The target is a malic enzyme-like NAD(P)-binding protein from Achromobacter.

Target sequence: MKIPVFHDDQHGTAITVSAAFINGLKVVGKDIKQVKVVTSGAGAAALACLDLMVDLGLPLENVWVTDIEGVVYEGRTVLMDPDKARFAQKTDARKLAEVIEGADVFLGLSAGGVLKPEMVAAMGPRPLILALANPTPEIL

Starting minibinder: MIEEYEYKGYKIKLFEDDDDDDEYASIEIELPNGDILPVIFFRKYVKNLEEAANQMIDTFEELL

Backbone model:
């Protein structure tokens, strides 16, 4: 497959986030094949990051995408497109707060400030948090 | 911010939160295009923040 070369910021972002993800997992002592990843953001750059992480070994079934309409679930019709639909999960969950429970990794791939302290407390042990565009999470 | 330095041309900033037993730490890497990449985790799981940050840069270059 030919690597897109016309948008260095999108390609560089995906590589950068993936490198931080891989090494962050080493820091917290977790296996890429066993972690639950929750994202806030489903734009083109965010989905490119997730695609590369999946190529590097993250199981697609372990990825939970959210956007302004909540969880990207199988059968959702609002604010959907084919690229986003590839990450749709079969679930009754609808809100970020529901899928963050037990999550190993949070990726802030849109507007900052969505991850609250109680959400961090609900994550699994040794959590890893990556923020892309505005990196100051609302963690105390 | 506890430290700011360069590694292989990348600007790195290290931060610690210090209020609780489970202090957060973060590593911020400024890329050549100006993007900032922060990685946040509990401080106690890392003995050497500088070494961890440098490894992230090395991995980034391997993926290029």
């Amino acid at each position: 497959m030919k690597i897109p070369v016309f948008h260095d910021d999108q390609h560089g972002t995906a590589i950068t986030v993936s490198a931080a993800f891989i090494n962050g997992l080493k820091v917290v002592g977790k296996d890429i094949k066993q972690v639950k990843v929750v994202t806030s953001g489903a734009g083109a750059a965010a989905l490119a990051c997730l695609d590369l992480m999946v190529d590097l070994g993250l199981p697609l079934e372990n990825v939970w995408v959210t956007d302004i309409e909540g969880v990207v679930y199988e059968g959702r019709t609002v604010l959907m497109d084919p690229d986003k639909a590839r990450f749709a999960q079969k679930t009754d969950a609808r809100k970020l707060a529901e899928v963050i429970e037990g999550a190993d990794v949070f990726l802030g791939l849109s507007a900052g400030g969505v991850l609250k302290p109680e959400m961090v407390a609900a994550m699994g042990p040794r959590p890893l948090i990556l923020a892309l565009a505005n990196p100051t999470p609302e963690i105390l | 911010m506890i430290e700011e330095y360069e590694y292989k041309g990348y600007k790195i900033k290290l931060f610690e939160d210090d209020d609780d037993d489970d202090e957060y730490a973060s590593i911020e890497i400024e890329l050549p295009n100006g993007d900032i990449l922060p990685v946040i985790f509990f401080r106690k799981y890392v003995k050497n923040l500088e070494e961890a940050a440098n490894q992230m840069i090395d991995t980034f270059e391997e993926l290029l």

Every structure and every effect on binding described here comes from computation, with no experiment behind it.

The first step is Q55D, in the binder's helix, where the glutamine only grazes the target's N23. The edit greatly improves predicted binding and gives us a new lead. Yet D55 also just grazes N23, while the binder's L63 and L64 lose their packing against the target's A19 and I15, respectively. The side chain is now shorter and negatively charged, but the contacts don't explain the gain.

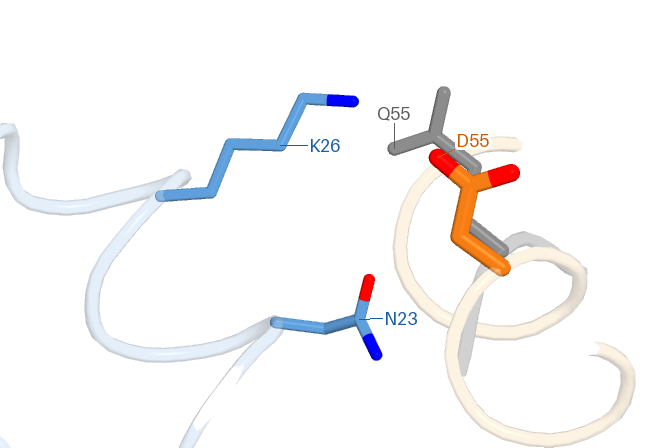
Q55D near the target's N23 and K26, with the old side chain in gray, the new one in orange and target residues in blue. Throughout, dashed lines are the polar contacts of just the one model drawn; the text follows the consensus of the predictions, so the two can differ.

Next is P38T, in the binder's fourth strand. The proline rests against the target's A131 and L132 and makes a backbone hydrogen bond with A131. The variant is predicted to be a better binder than the current lead, and replaces it. T38 keeps the hydrogen bond without the packing. Elsewhere, the binder's D35 meets the target's L132, and its L63 trades the target's L56 for A19. Proline fits poorly in strands, so removing it may ease pairing with the target's strand.

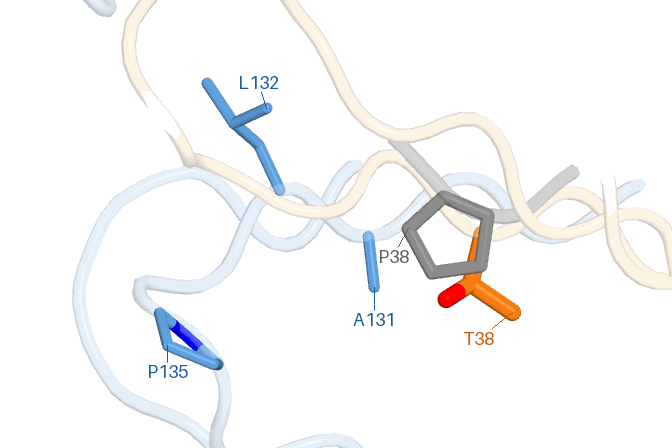
P38T beside the target's A131, L132 and P135.

Y24L changes a tyrosine in the binder's third strand that brushes the target's V120. It does essentially nothing to modelled binding and is set aside. The smaller leucine finds no lasting contact, suggesting that the tyrosine's light touch contributes little.

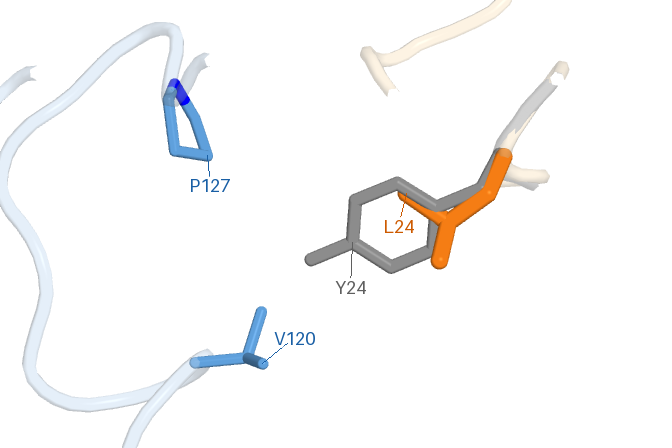
Y24L with the target's V120 and P127.

Y24R/F42L revisits that tyrosine and also changes a fourth-strand phenylalanine lying against the target's P127. Predicted affinity is about the same, so the current lead stays. R24 reaches the target's I139, while L42 has no steady partner. A gain and a loss may cancel, or neither may matter much.

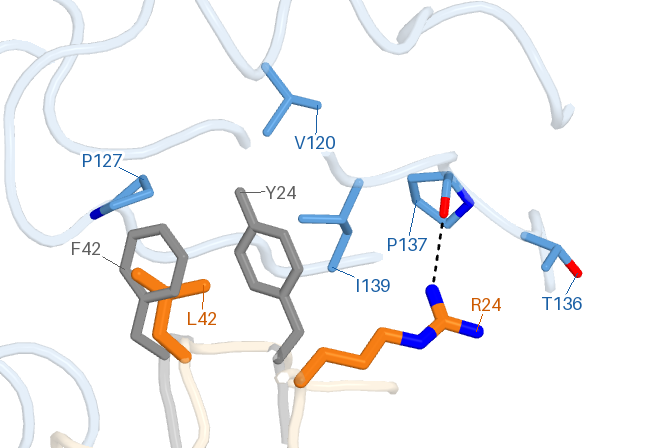
Y24R/F42L with the target's V120, P127, T136, P137 and I139.

I36W/T59W introduces two tryptophans. In the fourth strand, I36 touches the target's P135 and shares a backbone hydrogen bond with its A133. In the helix, T59 sits against the target's A19 and hydrogen-bonds to its N23. When modelled, the pair appears to impair binding, and it is dropped. W36 keeps the backbone bond but loses P135, while W59 spreads over the target's A19, I22 and N23 without the hydrogen bond. Either loss, or the added bulk, could be responsible.

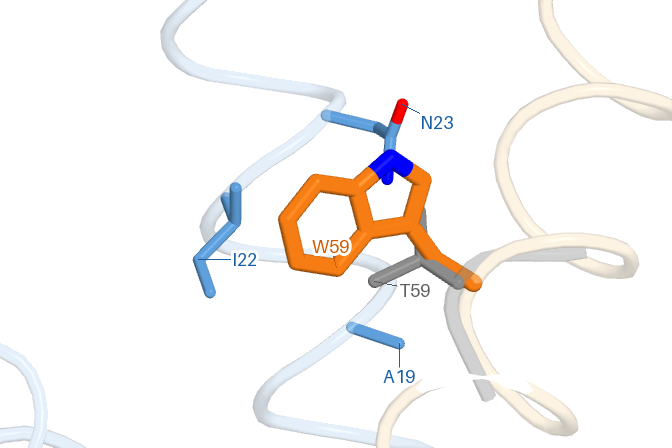
T59W with the target's A19, I22 and N23.

V39L/L64T alters a fourth-strand valine resting on the target's L130, along with the binder's terminal leucine, which skims the target's I15. The edits weaken predicted binding and are not kept. Contacts actually grow: L39 adds the target's A20, T64 settles against I15, and the binder's L37 picks up A20 and L130. That leaves the loss unexplained, although leucine generally suits strands less well than valine does.

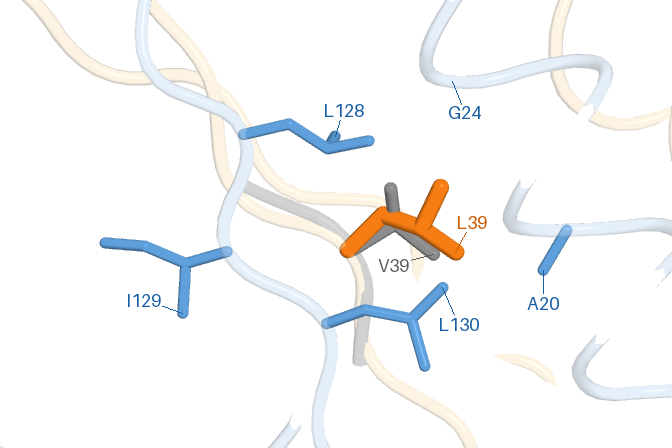
V39L among the target's A20, G24, L128, I129 and L130.

In F41M/L63M, the fourth-strand phenylalanine starts against the target's V27, and the helical leucine against the target's I15 and A19. This variant is computed to bind better and becomes the current lead. M41 touches the target's V27, V28 and L128, while M63 keeps the leucine's partners. Flexible methionine may fit the greasy patch between the target's helix and strand better than a rigid ring, but neither edit can be credited alone.

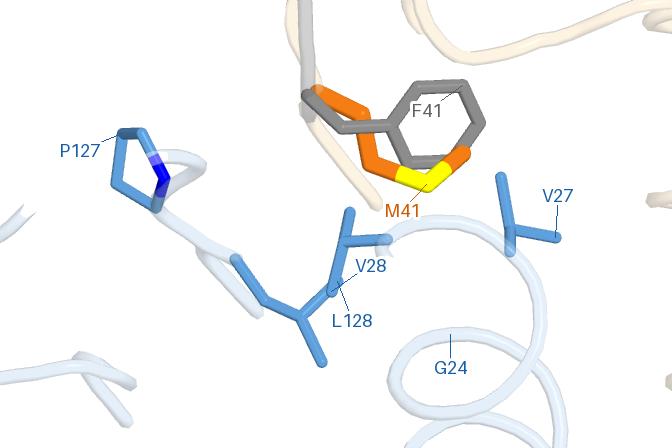
F41M with the target's G24, V27, V28, P127 and L128.

F60M replaces a ring on the binder's helix that covers the target's I15 and T16. The predicted effect is negligible, and F60 stays. M60 touches the target's T16 and A19, while the binder's L37 loses T16, so the edit seems to rearrange the packing without adding to it.

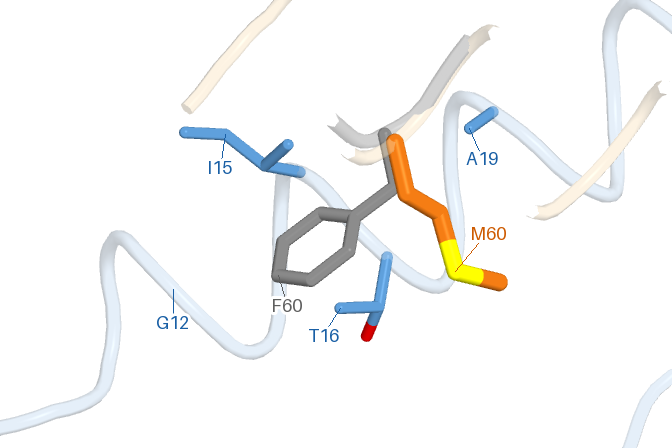
F60M with the target's G12, I15, T16 and A19.

Y24F/F42I changes two binder rings that now lean on the target's V120 and P127, respectively. Predicted affinity improves, and both edits are carried forward. F24 and I42 keep the same partners, so the contacts offer no clear reason. Shedding a hydroxyl may suit the nonpolar V120, and isoleucine favors strands, but this step cannot separate the two.

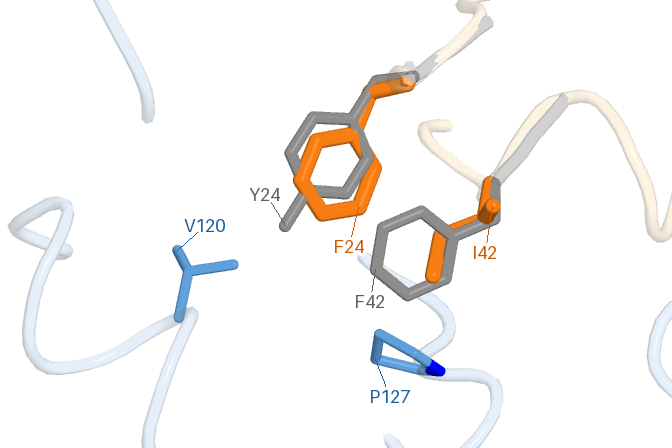
Y24F/F42I beside the target's V120 and P127.

L37H/V46I edits a fourth-strand leucine nestled against the target's T16 and V17, and a loop valine touching the target's V27. In the model the pair appears to harm binding, so it is discarded. H37 contacts the target's T13, T16 and L132 but leaves V17. I46 stays on V27, and the binder's I42 slips off the target's P127. Putting polar histidine in a hydrophobic spot is a plausible cost, though V46I may contribute.

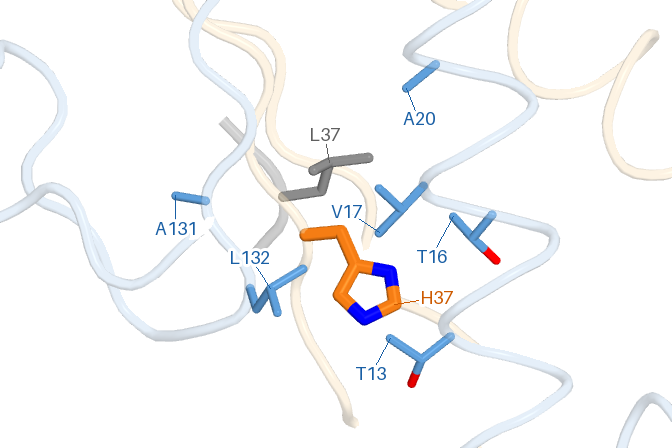
L37H among the target's T13, T16, V17, A20, A131 and L132.

E50R reverses the charge of a residue in the binder's helix that has no stable contact with the target. It has no real effect on predicted binding and is left out. The arginine finds no partner either, probably because it sits too far from the interface.

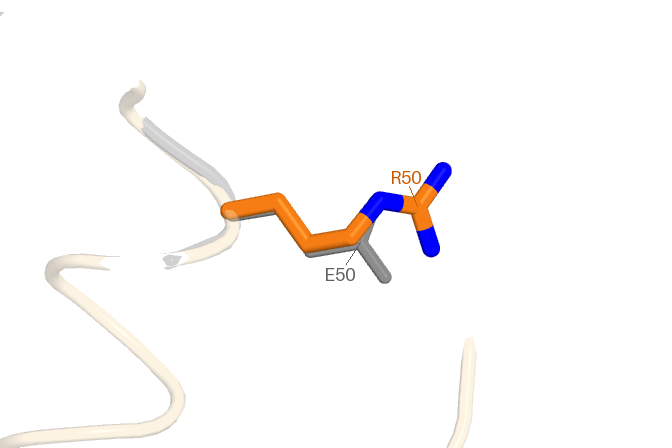
E50R, with no target residue close enough to draw.

K47P/L64Q changes a loop lysine with no regular target partner, plus the terminal leucine that lightly touches the target's I15. The variant is expected to bind about as well as the current lead, which stands. Neither new residue holds a contact, suggesting that these positions carry little of the interface.

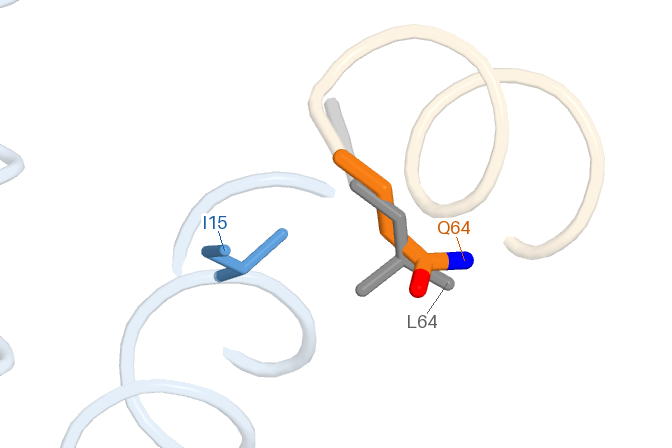
L64Q near the target's I15.

T38E/V46F swaps the threonine whose backbone bonds to the target's A131 and the valine lying on the target's V27. It makes little difference to computed binding and is not adopted. Both interactions survive, though the binder's I40 and I42 lose touch with the target's I139 and P127, respectively. Position 38 seems to work mainly through its backbone, which glutamate can supply as well as threonine.

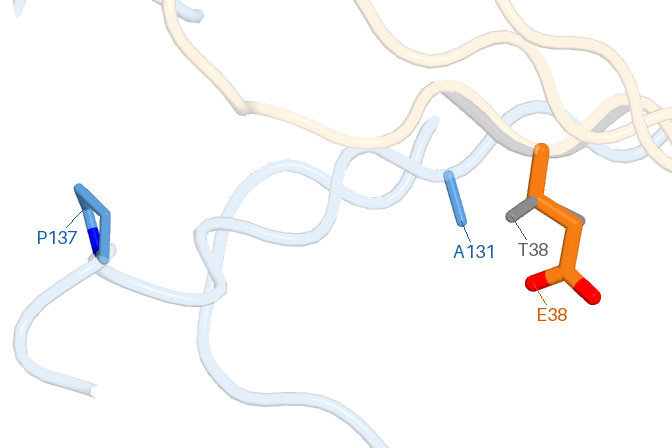
T38E with the target's A131 and P137.

V39G/M41Y changes two fourth-strand residues: the valine on the target's L130, and the methionine spanning the target's V27, V28 and L128. Predicted affinity falls sharply, and the current lead is retained. G39 only grazes the target's I129 and L130, Y41 misses V28, and the binder's I40 loses the target's I139. Glycine probably leaves a cavity and loosens the strand, while tyrosine brings back a rigid ring. Either could do the damage.

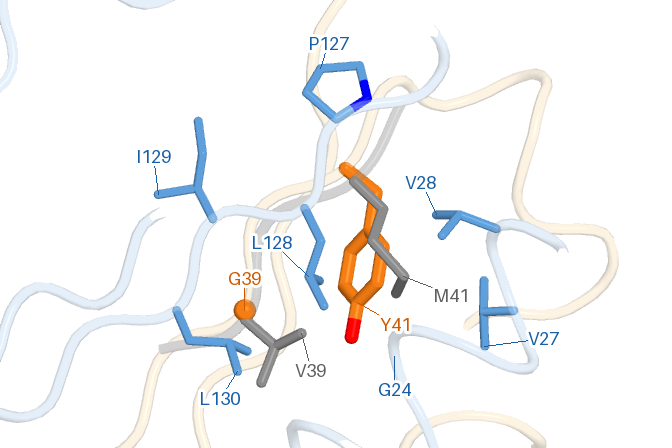
V39G/M41Y with the target's G24, V27, V28, P127, L128, I129 and L130.

F60M comes up again, now alongside F24 and I42, with the original ring still on the target's I15 and T16. Modelled in this setting, it appears to leave binding unaffected, and is passed over. As before, M60 exchanges I15 for the target's A19 and the binder's L37 loses T16, apparently an even trade.

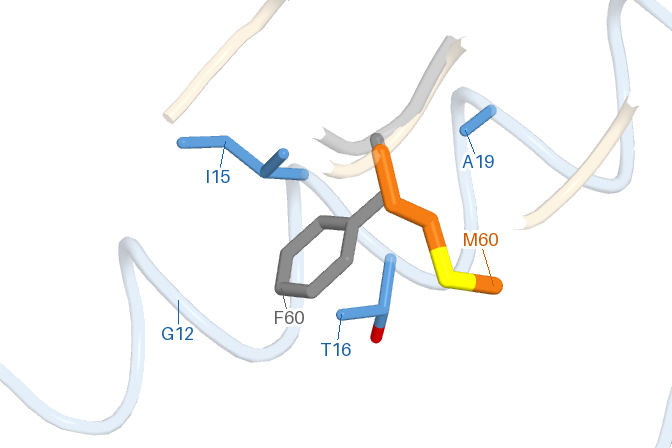
F60M beside the target's G12, I15, T16 and A19.

D35S changes a fourth-strand aspartate that lies against the target's L132. The edit has no appreciable effect on predicted binding, so D35 remains. Serine keeps the contact, which suggests that the charge is not needed here.

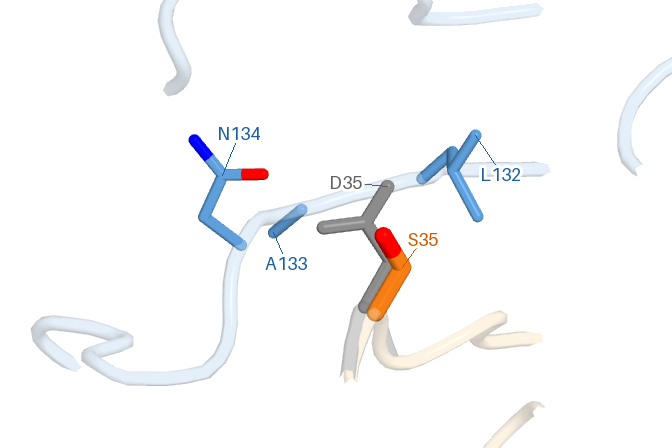
D35S with the target's L132, A133 and N134.

The best design overall is the lead from step nine. It carries Y24F/P38T/F41M/F42I/Q55D/L63M, and is predicted to bind far better than the starting design, through a confidently modelled interface.

Final sequence: MIEEYEYKGYKIKLFEDDDDDDEFASIEIELPNGDILTVIMIRKYVKNLEEAANDMIDTFEEML

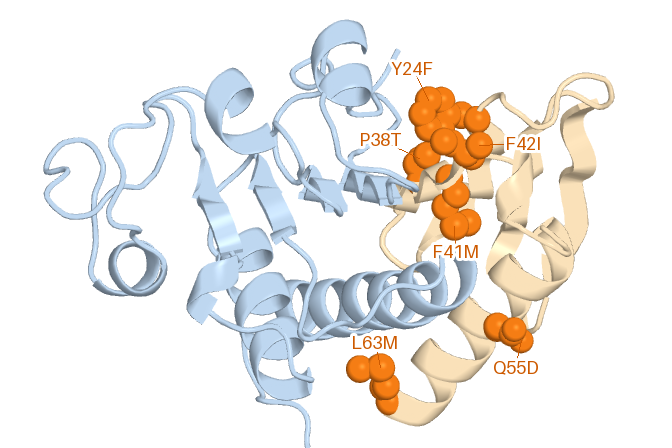
The final complex, with the target in pale blue, the binder in pale orange and the side chains that differ from the start as orange spheres.

For this target, the predictions favor a binder strand that pairs with the target's own, with backbone hydrogen bonds from binder positions 36, 38 and 40 to the target's A133, A131 and I129. Threonine does better than proline at 38, and glutamate appears tolerated. Around those bonds, the favored side chains are hydrophobic and moderate in size: L37 on the target's T16 and V17, V39 on its L130, M41 across its V27, V28 and L128, and I42 on its P127. Nearby, the binder's F24 meets the target's V120. The support for M41 and I42 comes from paired edits, with M63 and F24 respectively.

On the binder's helix, the predictions favor nonpolar side chains at 60 and 63 to cover the target's I15, T16 and A19, with phenylalanine or methionine serving equally at 60. They also favor keeping the small T59, which hydrogen-bonds to the target's N23, and they strongly prefer aspartate to glutamine at 55, for reasons that remain unclear. Binder positions 35, 47 and 50 look permissive. The combinations to avoid are I36W/T59W, V39L/L64T, L37H/V46I and above all V39G/M41Y, each of which changes the size or polarity of a hydrophobic residue on the pairing strand.